# Mutating a nanobody against endoribonuclease YbeY

The target was endoribonuclease YbeY from Eubacteriales.

Target sequence: MTVELWNQVPPNLSFHYRQLAQQVVQTACEAEQFPYAPEVSITLTDDAHIRELNRESRGIDAPTDVLSFPMVDYCRPADYTLLEENLEACINPDTEEVCLGDIVLSLERVRAQAEAYGHSVRREYAFLIAHSMLHLLGYDHMEEEERAVMEEHQRIIMHRLGIKR

Starting nanobody, numbered sequentially along the chain: QVQLQESGGGLVQAGGSLRLSCAASGSGFDLLIMTWYRQAPGKQREWVATMISDGLKYYASSVEGRFTLSRDNAKNTVYLQMNSLKPEDTAVYYCNLKERFIDYWGQGTQVTVSS

Every structure and every effect on binding described here was computed rather than measured.

## Trial 1: p.Arg100Asn/p.Phe101Gln

With p.Arg100Asn/p.Phe101Gln in CDR3, predicted affinity was much lower than for the starting design, which remained the parent sequence. The binder's Arg100 had lain against target Tyr117 and Phe127, hydrogen-bonded to His119 and formed a salt bridge with Glu124. Beside it, Phe101 had rested on target Phe127, Leu128, His131 and Gln154.

The variant could not be placed reliably on the target, so its contacts were unknown. Asparagine lacks arginine's reach and charge, and glutamine is a polar substitute on a largely hydrophobic patch. Either mutation, or both, could have caused the loss.

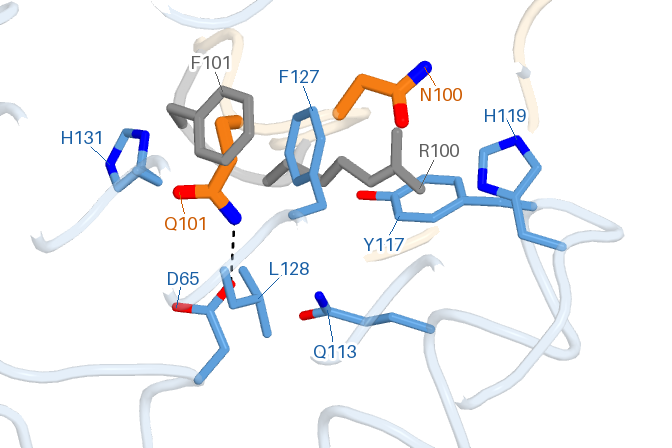
Close-up of p.Arg100Asn/p.Phe101Gln, with old side chains in gray, new ones in orange and target residues, including Tyr117, His119, Phe127 and His131, in blue. Throughout, dashed lines are the polar contacts of just the one model drawn; the discussion ignores those that don't recur across predictions.

## Trial 2: p.Lys98Leu

The modelled interface deteriorated with p.Lys98Leu, and the mutation was discarded. In CDR3 of the parent sequence, Lys98 had reached a target loop, making a hydrogen bond to Thr64 and a salt bridge with Asp65. No dependable pose emerged for the variant. Leucine's side chain can form neither interaction, which suggested that this polar spot suited a long, positively charged residue better than a hydrocarbon.

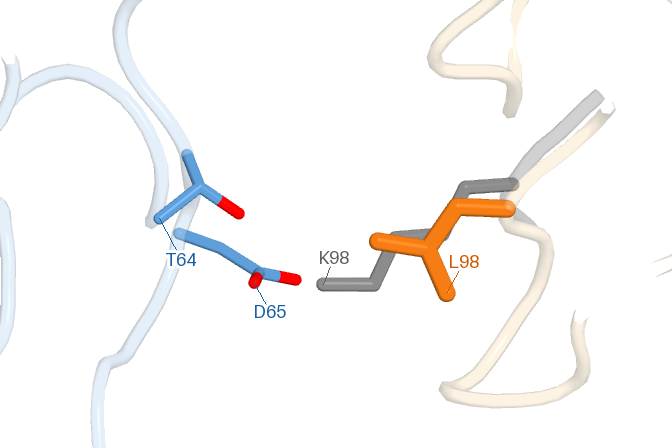
Close-up of p.Lys98Leu with target Thr64 and Asp65.

## Trial 3: p.Asp54Tyr/p.Arg100His

The pair p.Asp54Tyr/p.Arg100His lowered predicted affinity and was not kept. The binder's Asp54, in CDR2, had formed a salt bridge with Arg109 on a target helix, while Arg100 had paired with target Glu124. Tyrosine is uncharged, and histidine is shorter than arginine and mostly neutral, so both charge pairs were probably forfeited. The variant's position on the target was too uncertain to confirm this, and the effects of the two mutations could not be separated.

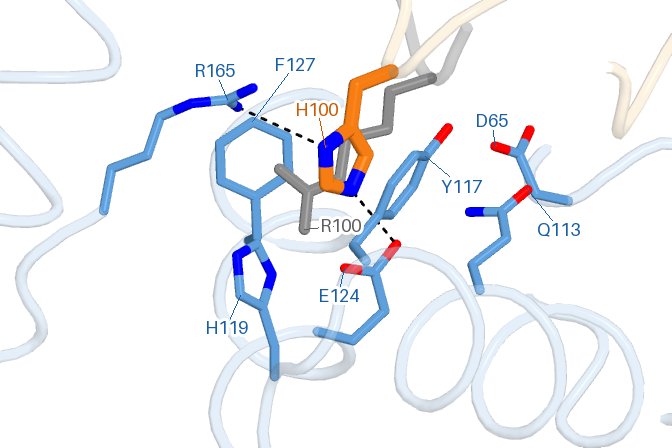
Close-up of p.Arg100His with target residues including Tyr117, His119, Glu124 and Phe127.

## Trial 4: p.Phe101Leu

The modelled interface improved with p.Phe101Leu, and this variant became the parent sequence. Like the phenylalanine before it, the binder's Leu101 touched target Phe127, His131 and Gln154, although it no longer reached Leu128. Elsewhere, binder Ile33 settled against target Thr64, Glu99 hydrogen-bonded to Tyr117, and Asp103 met His141.

Position 101 therefore did not require an aromatic ring. A smaller side chain that was still hydrophobic may have let CDR3 sit more comfortably against the target's helices.

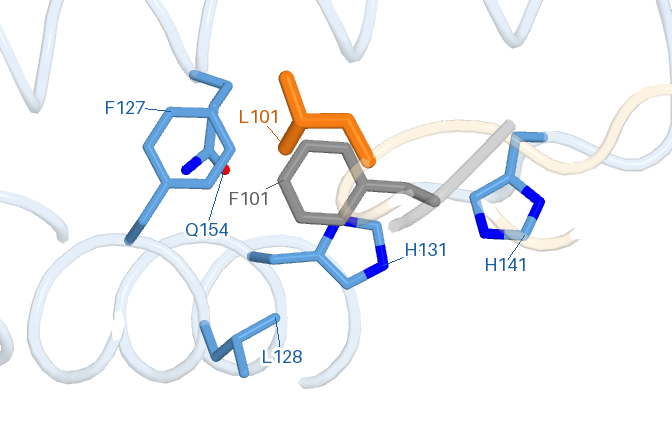
Close-up of p.Phe101Leu with target Phe127, Leu128, His131, His141 and Gln154.

## Trial 5: p.Tyr58Leu

Predicted affinity fell sharply with p.Tyr58Leu, so the parent sequence stayed as it was. The binder's Tyr58, in CDR2, had covered target Arg51 and the loop residues Ala62 and Pro63. The leucine variant yielded no trustworthy pose. A flat ring can lie against both proline and arginine, and tyrosine also carries a polar hydroxyl. Leucine offers neither feature, a plausible reason why an aromatic-to-leucine exchange fared so differently here than at position 101.

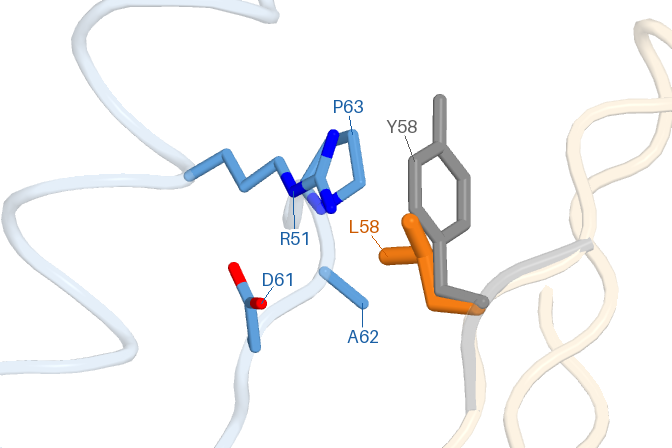
Close-up of p.Tyr58Leu with target Arg51, Asp61, Ala62 and Pro63, the variant laid onto the parent sequence's pose.

## Trial 6: p.Leu32Tyr

Introducing p.Leu32Tyr into CDR1 made the modelled interface deteriorate, and the leucine was retained. The binder's Leu32 had nestled against Gln113 and Tyr117 on a target helix. Tyr32 made no lasting contact with the target, and neighbouring Ile33 lost its contact with target Thr64. The site appeared to suit a compact hydrophobic side chain, with the longer, rigid tyrosine unable to occupy the same space.

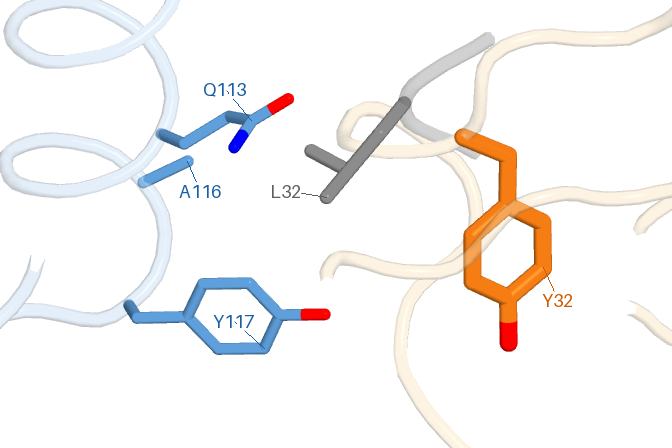
Close-up of p.Leu32Tyr with target Gln113, Ala116 and Tyr117.

## Trial 7: p.Ile52Leu/p.Lys98Arg

Together, p.Ile52Leu/p.Lys98Arg raised predicted affinity, and both entered the parent sequence. In CDR2, Leu52 kept isoleucine's contact with target Pro63 and also reached Arg109. In CDR3, Arg98 gave up lysine's salt bridge with target Asp65 and lay near the similarly charged Arg58.

Binder Asp30 gained contact with target Tyr117, as did Leu101 with Val66, and binder Asp54 was no longer close to the negative charge of target Asp47. On the other hand, binder Ser53 lost its hydrogen bond to Arg109, and Glu99 stopped packing against Tyr117.

Leucine's different branching may have fitted better, and arginine preserved a long, positive side chain, but neither mutation could be credited alone. The contacts at position 98 did not explain the gain.

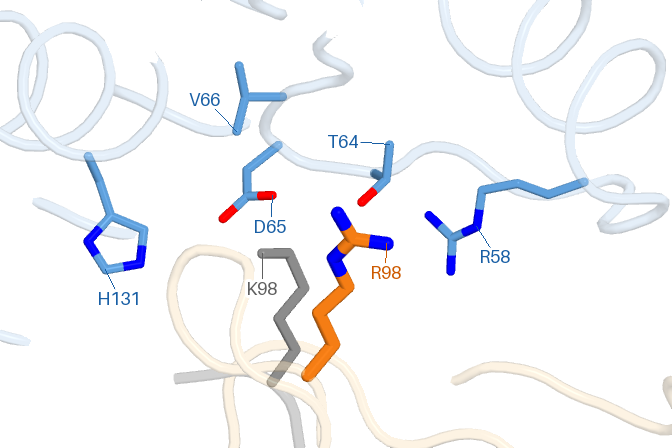
Close-up of p.Lys98Arg with target residues including Arg58, Thr64 and Asp65.

## Trial 8: p.Leu31Thr

The CDR1 mutation p.Leu31Thr gave lower predicted affinity and was set aside. The binder's Leu31 had made no consistent contact with the target, whereas Thr31 touched Ala116 and Tyr117. Binder Arg100 also gained a backbone hydrogen bond to Tyr117, and Leu101 met Phe127.

However, binder Asp30 lost target Tyr117, and Leu32 lost both Gln113 and Tyr117. Threonine seemed to rearrange CDR1, gaining contacts at its neighbours' expense. A residue that does not touch the target may still help to shape the loop that does.

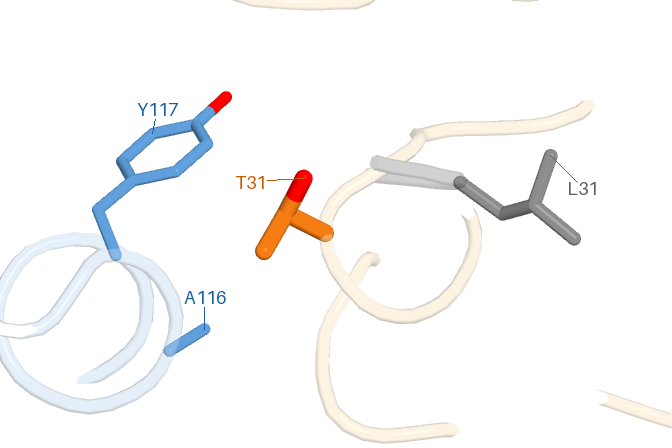
Close-up of p.Leu31Thr with target Ala116 and Tyr117, the old binder laid onto the new pose.

## Trial 9: p.Ile33Lys

Predicted affinity was essentially unchanged by p.Ile33Lys, which was not adopted. In CDR1, Ile33 had only grazed target Thr64, Asp65 and Gln113, while Lys33 formed a hydrogen bond to Thr64. Binder Trp47 took over from Thr50 in touching target Ala62, and Leu101 gained Phe127, but Asp30 lost Tyr117 and Leu32 lost Gln113. The gains and losses apparently balanced.

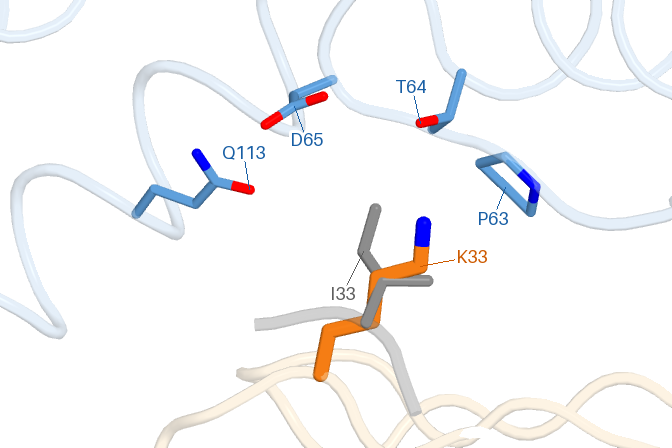
Close-up of p.Ile33Lys with target Pro63, Thr64, Asp65 and Gln113.

## Trial 10: p.Asp54Thr

With p.Asp54Thr the modelled interface deteriorated markedly, and aspartate stayed in the parent sequence. The binder's Asp54 had formed its salt bridge with target Arg109 and rested against Ala112. Thr54 hardly reached either. New contacts in CDR3, a salt bridge from Arg98 to target Asp65 and packing of Glu99 on Tyr117, did not compensate.

Unlike trial 3, this trial changed position 54 alone. The result pointed to the negative charge facing Arg109 as an anchor that a neutral hydroxyl could not replace.

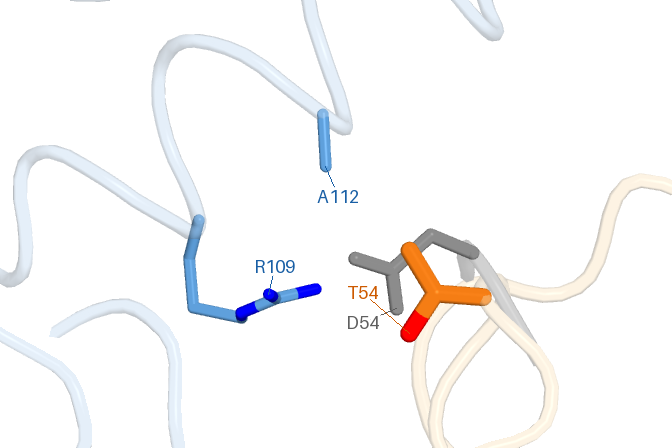
Close-up of p.Asp54Thr with target Arg109 and Ala112.

## Trial 11: p.Tyr58Phe

The variant carrying p.Tyr58Phe had lower predicted affinity and was dropped. The binder's Phe58 covered target Arg51, Ala62 and Pro63 just as tyrosine had. Farther away, binder Arg100 lost its salt bridge with target Glu124, Asp30 lost Tyr117 and Leu32 lost Gln113. Meanwhile, Arg98 paired with Asp65, and the Arg100 backbone hydrogen-bonded to Tyr117.

The setback was milder than with leucine in trial 5, consistent with the ring doing much of the work. The hydroxyl seemed to matter too, although the local contacts did not show why.

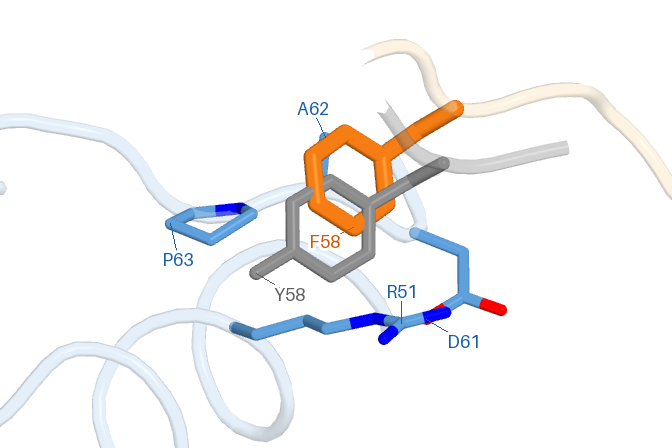
Close-up of p.Tyr58Phe with target Arg51, Asp61, Ala62 and Pro63.

## Trial 12: p.Asp30Ser

Predicted affinity was higher with p.Asp30Ser, which was carried into the parent sequence. This CDR1 residue touched target Tyr117 both before and after the mutation, and no contacts changed elsewhere, so contacts alone did not account for the gain. One possibility was that aspartate, with no salt bridge to repay the cost of shedding water, suited this aromatic surface less well than a small, neutral serine.

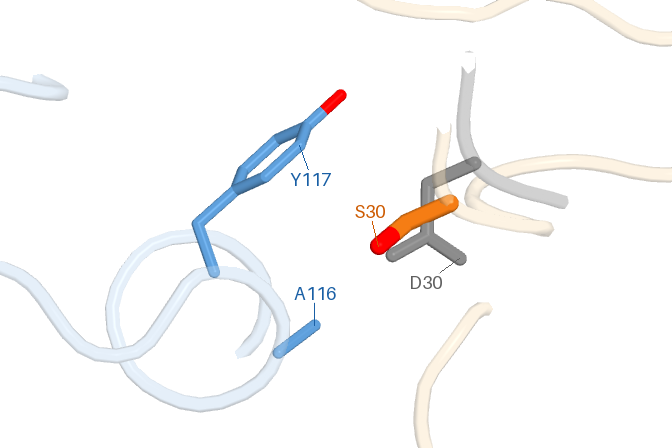
Close-up of p.Asp30Ser with target Ala116 and Tyr117.

## Trial 13: p.Leu31Thr

Made this time beside Ser30, p.Leu31Thr gave much lower predicted affinity and was again rejected. Where Leu31 had no stable target contact, Thr31 touched Ala116 and formed a backbone hydrogen bond to Tyr117. Binder Leu101 also gained target Leu128. Yet Leu32 once more came away from target Gln113 and Tyr117, and Ile33 left Thr64. The same loss at Leu32 in both backgrounds strengthened the inference that threonine disturbed the way CDR1 presented that side chain.

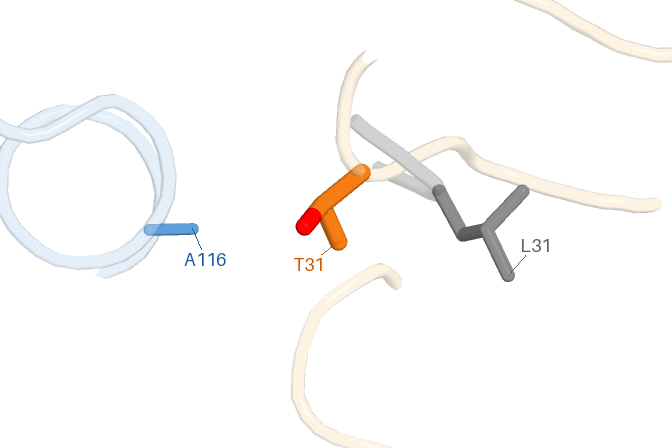
Close-up of p.Leu31Thr with target Ala116.

## Trial 14: p.Ile102Lys

After p.Ile102Lys, the modelled interface was poorer, and the parent sequence kept its isoleucine. In CDR3, Ile102 had lain against the target's helical residues His131, Arg147 and Glu151. Lys102 still touched Arg147 and Glu151 and added a salt bridge with the latter, but it lost His131. Binder Arg98 also paired with target Asp65.

Salt bridges exposed to water often contribute little. Here they probably failed to make up for isoleucine's hydrophobic fit.

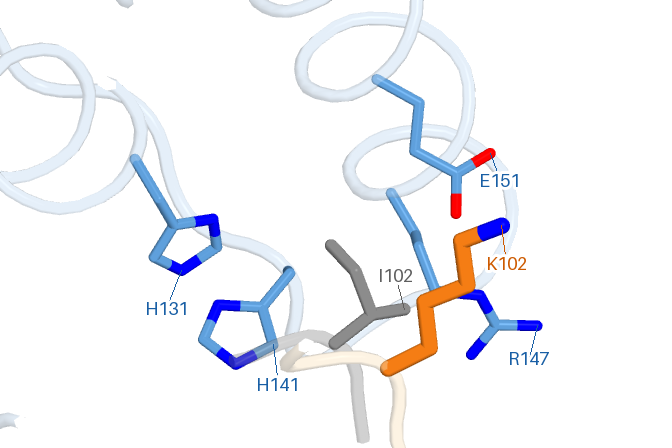
Close-up of p.Ile102Lys with target His131, His141, Arg147 and Glu151.

## Trial 15: p.Ser53Asn/p.Lys57Thr

The CDR2 pair p.Ser53Asn/p.Lys57Thr left predicted affinity about level, and neither mutation was carried forward. The binder's Ser53 had only brushed target Arg109, Ala112, Gln113 and Ala116. Asn53 hydrogen-bonded to Arg109 and to the backbone of Ala112, against which it also packed. Position 57 had no persistent target contact as either lysine or threonine.

Elsewhere, binder Arg98 paired with target Asp65 and Leu101 gained Leu128, while Ile102 lost His131. The new hydrogen bonds may simply have replaced bonds to water, or the two mutations may have offset each other.

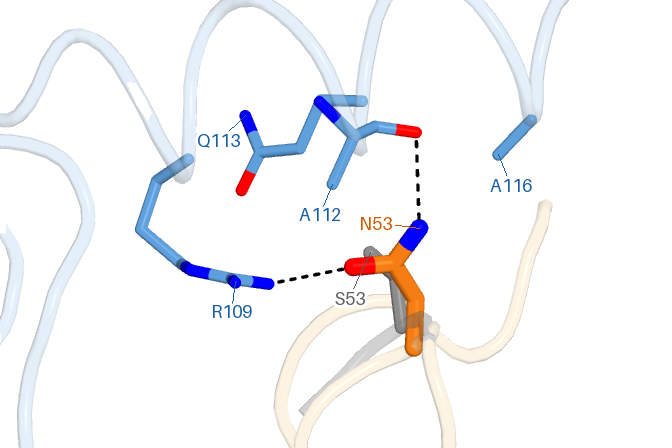
Close-up of p.Ser53Asn with target Arg109, Ala112, Gln113 and Ala116.

## Trial 16: p.Leu32Gln

The mutation p.Leu32Gln reduced predicted affinity and was not retained. The binder's Gln32 still touched target Gln113 and Tyr117, but Ser30 lost Tyr117, Ile33 lost Thr64, and Arg100 lost its hydrogen bond to His119. Binder Arg98 gained the Asp65 salt bridge, the Arg100 backbone bonded to Tyr117, and Leu101 met Phe127, without restoring the balance. Taken with the tyrosine of trial 6, this suggested that position 32 needed both leucine's modest size and its nonpolar character.

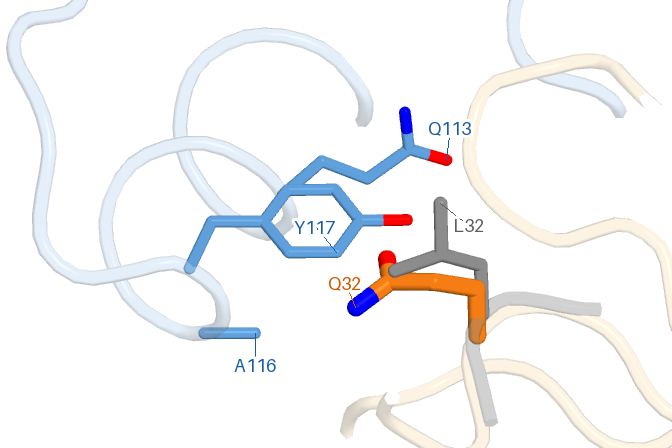
Close-up of p.Leu32Gln with target Gln113, Ala116 and Tyr117.

## The resulting design

The best design came from trial 12 and carried p.Asp30Ser/p.Ile52Leu/p.Lys98Arg/p.Phe101Leu. Its predicted affinity was much higher than that of the starting nanobody, although confidence in the modelled interface was only moderate.

Final sequence: QVQLQESGGGLVQAGGSLRLSCAASGSGFSLLIMTWYRQAPGKQREWVATMLSDGLKYYASSVEGRFTLSRDNAKNTVYLQMNSLKPEDTAVYYCNLRERLIDYWGQGTQVTVSS

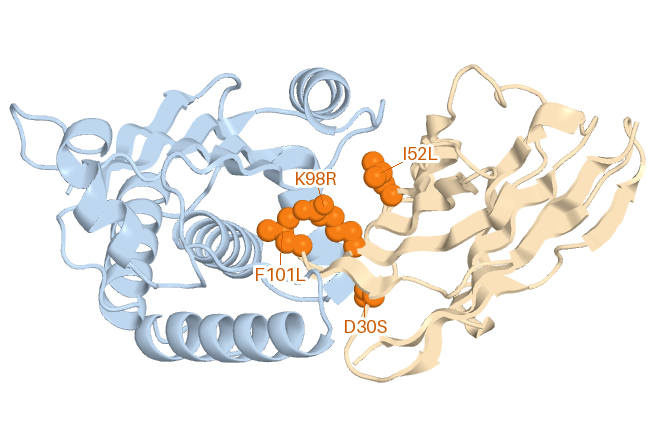
The whole final complex, with the target in pale blue, the binder in pale orange and the side chains that differ from the start as orange spheres.

## What the predictions favored against YbeY

In CDR2, the predictions favored a negative charge at binder position 54, facing target Arg109, and tyrosine at 58, over Arg51, Ala62 and Pro63. Binder Leu52, Thr50 and the framework residues Tyr37 and Trp47 also lined the target loop from Ile60 to Pro63. In CDR1, they favored a small, neutral residue at 30 and leucine at 32, both against target Tyr117, with Leu31 left in place.

In CDR3, they favored aliphatic side chains around target His131: leucine at 101 and isoleucine at 102. Position 98 did best with a long, positive residue, although its salt bridge to target Asp65 was not a reliable sign of improvement. Binder Arg100, spanning target Tyr117, His119, Glu124 and Phe127, appeared worth keeping, but it was only ever replaced alongside another mutation.

The changes to avoid were neutralizing position 54, removing the ring or hydroxyl at 58, and placing threonine at 31, a bulky or polar residue at 32, leucine at 98 or lysine at 102. An added hydrogen bond or salt bridge did not by itself raise predicted affinity, and it often came with a loss of existing packing.